Student: What are the two sequences?

Tutor: The target is a ChrR-like cupin domain-containing protein from unclassified Candidatus Rokubacteria, possibly just one domain of it: MTDTPPSLFVDVAGRPWQERRPGIHWKVLWEEGDRRAVLMRYAPGAAIPRHRHLGDEQIFVLEGSVTDDTGTCTRGNYARRPPGCVHAVVSPGGALVLAIMTGGTEPVETVARDARHR

The starting design is a 69-residue minibinder: DNYRLFAFYFKEDGKNSVFVVIYDEDKKEVVAFKTLEIPEKGIDGVTLEDFLAMSDEELLEFFKKELGV

A model of the two together, with the target as the first chain:
Amino acid sequence: MTDTPPSLFVDVAGRPWQERRPGIHWKVLWEEGDRRAVLMRYAPGAAIPRHRHLGDEQIFVLEGSVTDDTGTCTRGNYARRPPGCVHAVVSPGGALVLAIMTGGTEPVETVARDARHR
Amino acid sequence: DNYRLFAFYFKEDGKNSVFVVIYDEDKKEVVAFKTLEIPEKGIDGVTLEDFLAMSDEELLEFFKKELGV
């Protein structure tokens, strides 16, 4: 018993929503080092600009849907963003999503020094 | 119809692109999505500069046609 960590139980309703970016709020359920689990809420039309995942992200959609460059994940379904995955994400109708992630993300450099438009 | 367009412009490897999503507000579903390269001469002559100047209604009509919606 003393050699095993106990279960973590979280009162999700008791955690405050925190704004991550316009139209996107989250609750941190747990965080250890570079790993965390969050409950994310997308308002209708909310989006995350194109970014690269530095680690793994697993999501489960509790309500609504999220759409990226390659598909849509709807209620009751799961998606995985492996390290190196590059995408933008939008939730046209809004969503509630459980996400477990490692390592975070970085914005993708989208402009070469010789960009064709100003 | 009651559609809405989302468009995300980006540049990758020196090439301009757009990720578009068309959503049916009545049915609550995505009806099309695609990533398209935008050549210097444009898609059907519509350049990146043209897209950035278009109204939401013009963009929706263009991409409805382009994606066959």

Student: Where does it sit?

Tutor: Its three strands cover the target around Gly45, Arg50, Thr67 to Gly71 and Ala88 to Gly93. Binder Phe6, Phe8, Phe10, Phe19, Val21, Tyr23 and Phe33 supply the packing, and Glu12 forms a salt bridge with target Arg50. All structures and binding effects here are computed, not measured. Each design edits the best binder so far, the reference, and is compared with it.

Student: Does V30F make the binder less effective?

Tutor: Yes, far less, by prediction. Val30, on strand 3, only grazes target Thr67, Thr72 and Pro92, and with Phe no reliable pose emerges. The ring may be too bulky for this spot.

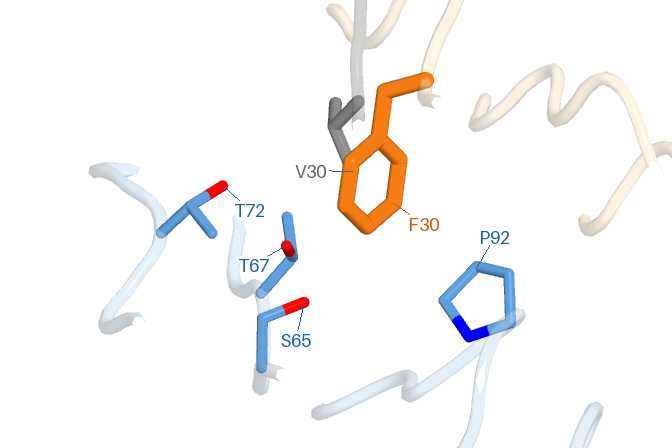
V30F near target Ser65, Thr67, Thr72 and Pro92, with the old side chain gray, the new one orange and target residues blue. Here and below, any dashes link polar atoms that lie close in one sampled model; the text counts only contacts that most of the models share.

Student: Would F19V with E40K improve, impair or maintain binding?

Tutor: It likely impairs it severely. Phe19, on strand 2, rests against target Asp68, Asp69 and Ala88, while loop residue Glu40 has no lasting contact. The pair leaves the pose uncertain. Losing the ring is a plausible cause, but the charge reversal may contribute.

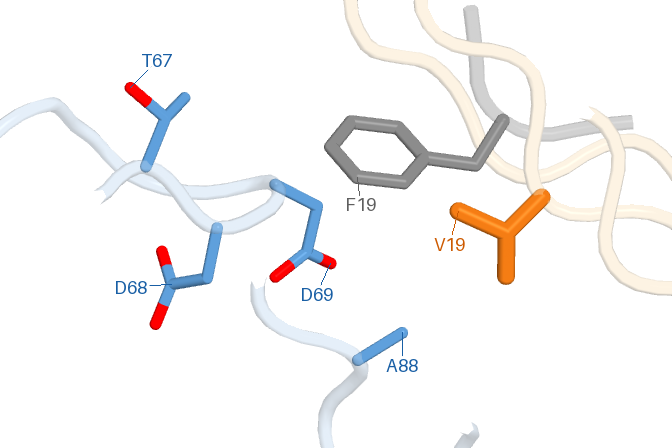
F19V with target Thr67, Asp68, Asp69 and Ala88.

Student: Does Y9F strengthen the binder's hold?

Tutor: Yes, predicted binding strengthens, and this becomes the reference. Tyr9, on strand 1, has no steady contact, whereas Phe9 makes a backbone-to-backbone hydrogen bond with target Val111. The pose shifts, and binder Arg4 gains a salt bridge with target Asp114 and packs on Arg116 despite their like charges. Dropping the hydroxyl may let the strand settle alongside the target's tail.

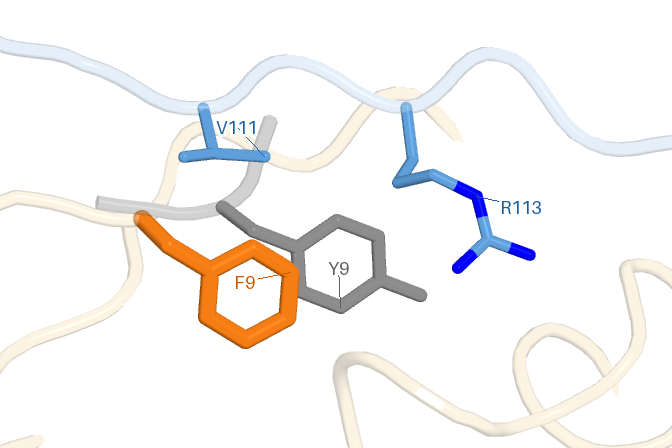
Y9F with target Val111 and Arg113.

Student: Is binding preserved with F9K?

Tutor: No, it is predicted to fall sharply. Phe9's backbone bond to target Val111 gives way to an unresolved pose. Lysine has the same backbone atoms, so I infer that an uncharged ring helps position this strand.

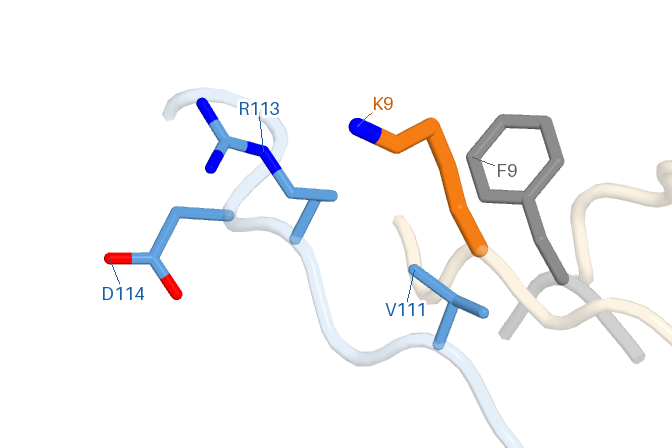
F9K with target Val111, Arg113 and Asp114.

Student: Is L5E affinity-enhancing, affinity-reducing or neutral?

Tutor: Affinity-reducing, in the model. Leu5, on strand 1, packs on target Ala115 and shares a backbone hydrogen bond with it; Glu does neither. Binder Phe9 and Lys11 gain contacts, but Arg4 loses target Asp114 and Arg116, and Phe6 loses Asp114. A charge here probably loosens this end of the strand pairing.

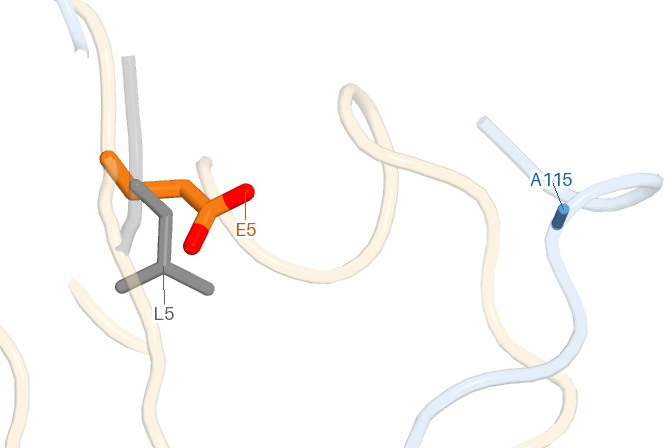
L5E with target Ala115.

Student: Does E61A make the binder less effective?

Tutor: No, it is predicted to be about as effective, so the reference stays. Glu61, on helix 2, hydrogen-bonds to and packs on target His117. Ala loses both contacts, which suggests they contribute little.

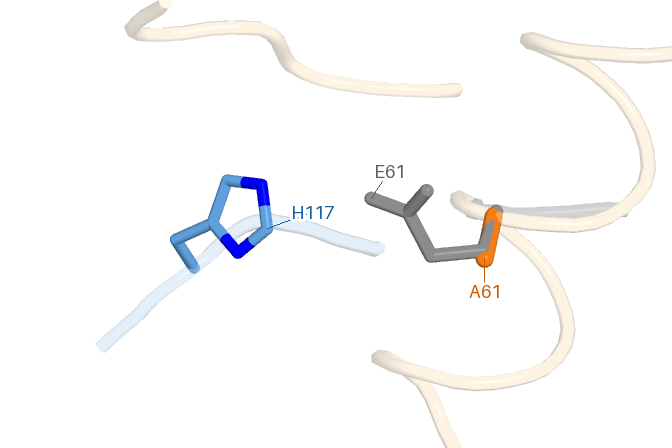
E61A with target His117.

Student: What would you estimate for E61H?

Tutor: It likely maintains binding, leaving the reference unchanged. His also fails to keep Glu61's contacts with target His117, again at no apparent cost.

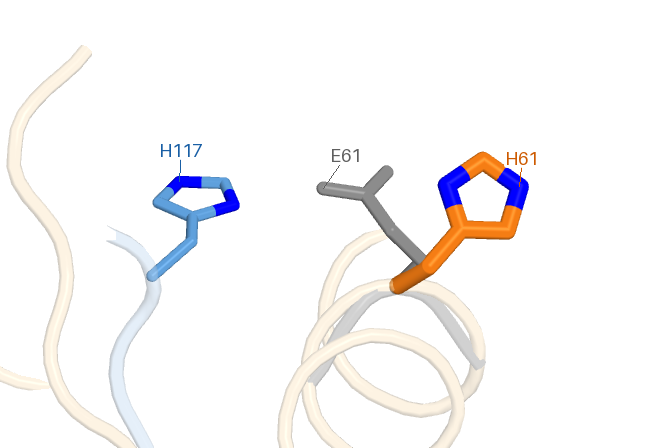
E61H with target His117.

Student: Does F10Y strengthen the hold?

Tutor: Yes, computed binding improves, and the edit is carried forward. Both rings pack on target Arg50 from strand 1. A hydroxyl may suit that polar neighbourhood, but the contacts don't explain the gain.

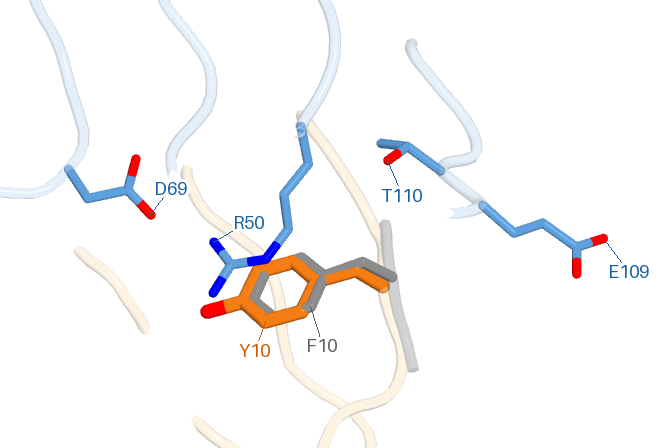
F10Y with target Arg50, Asp69, Glu109 and Thr110.

Student: Is binding preserved with F33L and E57D together?

Tutor: Preserved and improved, by prediction, giving a new reference. On strand 3, Leu33 keeps Phe33's packing on target Thr70 and Gly71 but loses Asp69. On helix 2, Glu57 only brushes target His117 and Arg118, while the shorter Asp packs on His117 and hydrogen-bonds to it. That bond may help, but neither edit can take the credit alone.

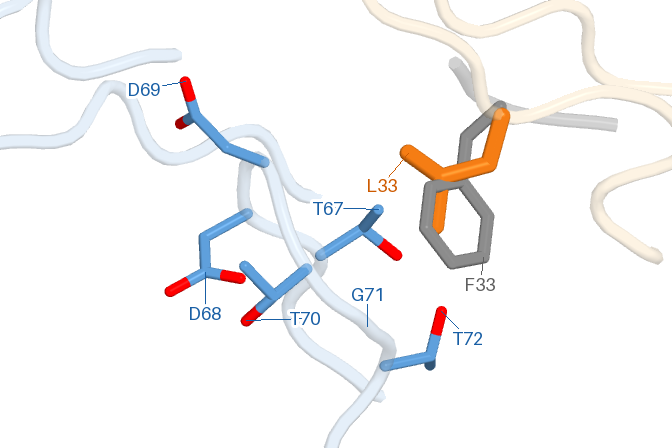
F33L with target residues Thr67 through Thr72.

Student: How would you categorise D56L?

Tutor: As strongly affinity-reducing in the prediction. Asp56, on helix 2, forms a salt bridge with target Arg113 and packs on Ala115. Leu instead lies against Arg116, His117 and Arg118. The pose shifts: binder Tyr23 gains target Gly93, but Arg4 loses Asp114 and Arg116. Nonpolar packing seems a poor substitute for the charge pair.

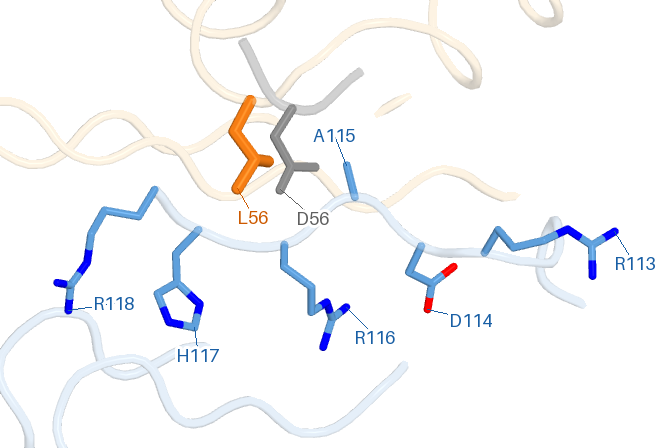
D56L with target residues Arg113 through Arg118.

Student: Do F8V and Y23S make the binder less effective?

Tutor: Yes, much less, as modelled. Phe8, on strand 1, spans target Ala47, Ala88, Val90, Thr110 and Ala112; Val reaches only Arg50 and Thr110. On strand 2, Ser23 keeps Tyr23's contact with target Pro92. Binder Arg4 gains target Gly45, while Phe6 trades Gly45, Pro92 and Asp114 for Ala47. An underfilled hydrophobic patch could explain the loss, though the edits aren't separated.

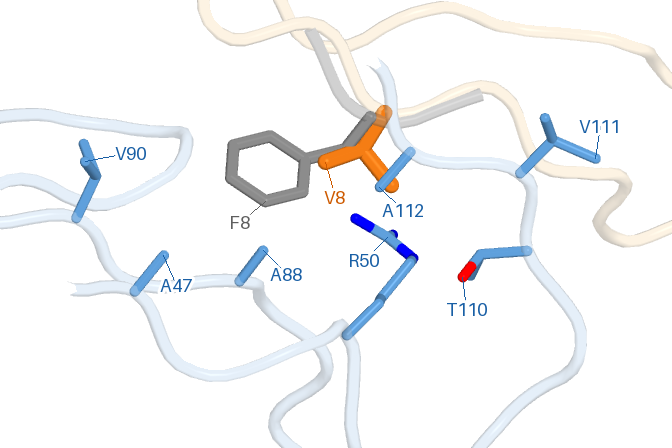
F8V with target Ala47, Arg50, Ala88, Val90, Thr110, Val111 and Ala112.

Student: Would S17K improve, impair or maintain binding?

Tutor: It likely maintains it, and is not kept. Neither Ser nor Lys at this strand 2 position steadily touches the target, so the charge presumably matters little.

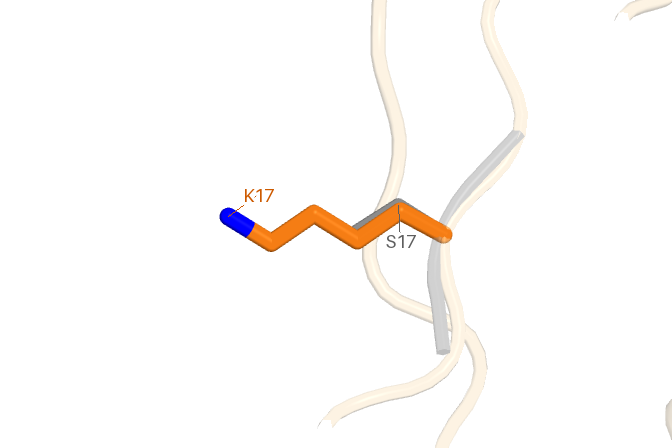
S17K, with no target residue close enough to draw.

Student: Does F51L strengthen the hold?

Tutor: No, predicted binding stays roughly level, and the reference stands. Phe and Leu alike just skim target Arg113 from helix 1. Binder Phe9 gains packing on target Val111 without evident benefit.

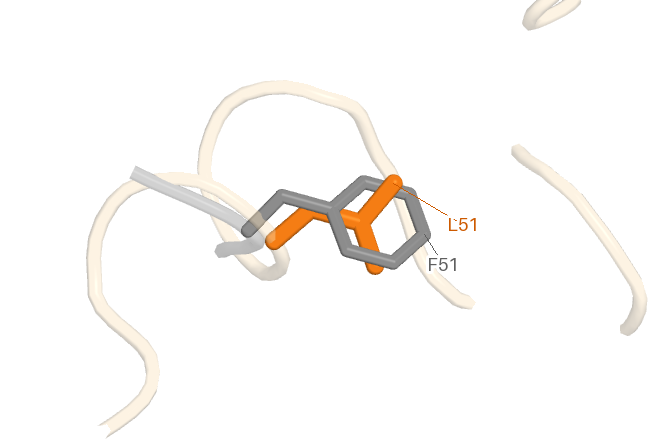
F51L, with no target residue close enough to draw.

Student: Is binding preserved with A7V and E66Y?

Tutor: No, it is predicted to drop. On strand 1, Val7 keeps Ala7's backbone bond to target Arg113 and adds packing there. Position 66, on helix 2, has no stable contact either way. However, binder Phe8, Val21 and Leu52 lose target Thr110, Val90 and Val111, respectively. The branched Val may disturb the fit, but Tyr66 could share the blame.

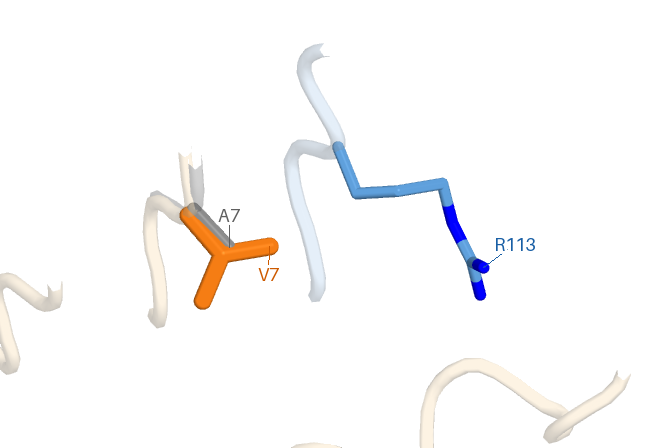
A7V with target Arg113.

Student: Which category does D1E fall into?

Tutor: Affinity-neutral, by prediction, so the reference stays. The binder's first residue keeps its charge and makes no persistent target contact in either form.

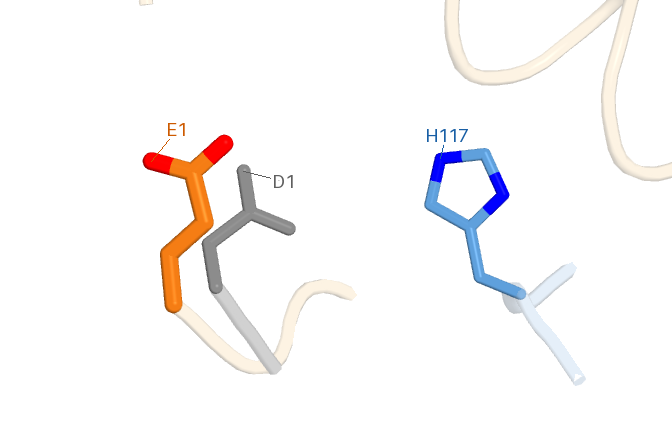
D1E with target His117.

Student: Does L48A make the binder less effective?

Tutor: No, it is expected to do about as well, and is not kept. Neither side chain at this helix 1 position engages the target steadily.

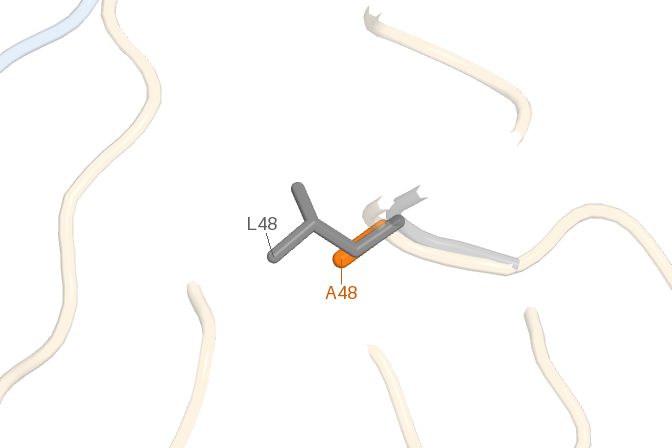
L48A, with no target residue close enough to draw.

Student: Which design is best overall?

Tutor: The one carrying Y9F, F10Y, F33L and E57D. It is predicted to bind far better than the start, with a confidently modelled interface: DNYRLFAFFYKEDGKNSVFVVIYDEDKKEVVALKTLEIPEKGIDGVTLEDFLAMSDDELLEFFKKELGV

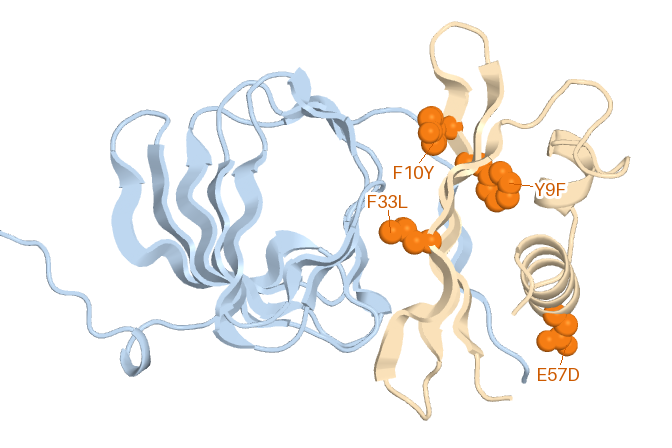
The final complex, with the target pale blue, the binder pale orange and side chains that differ from the start as orange spheres.

Student: So what does this target want from a binder?

Tutor: The predictions favor a strand whose backbone pairs with target Ala115, Arg113 and Val111 through binder positions 5, 7 and 9, with Leu at 5 and Phe at 9. Hydrophobic binder residues Phe6, Phe8, Phe19 and Val21 cover the surface around target Ala47, Ala88 and Val90, and Tyr is preferred to Phe at 10, against target Arg50.

Charges are matched around that core: binder Arg4 with target Asp114, Glu12 with Arg50, and Asp56 with Arg113. Binder Leu33 and Asp57 are favored as a pair, while positions 1, 17, 48, 51 and 61 tolerate the edits tried.

The predictions argue against Glu at binder position 5, Lys at 9, a bulky ring at 30 and Leu in place of Asp56. Shrinking Phe8 or Phe19 and enlarging Ala7 also look risky, though each comes only alongside another edit.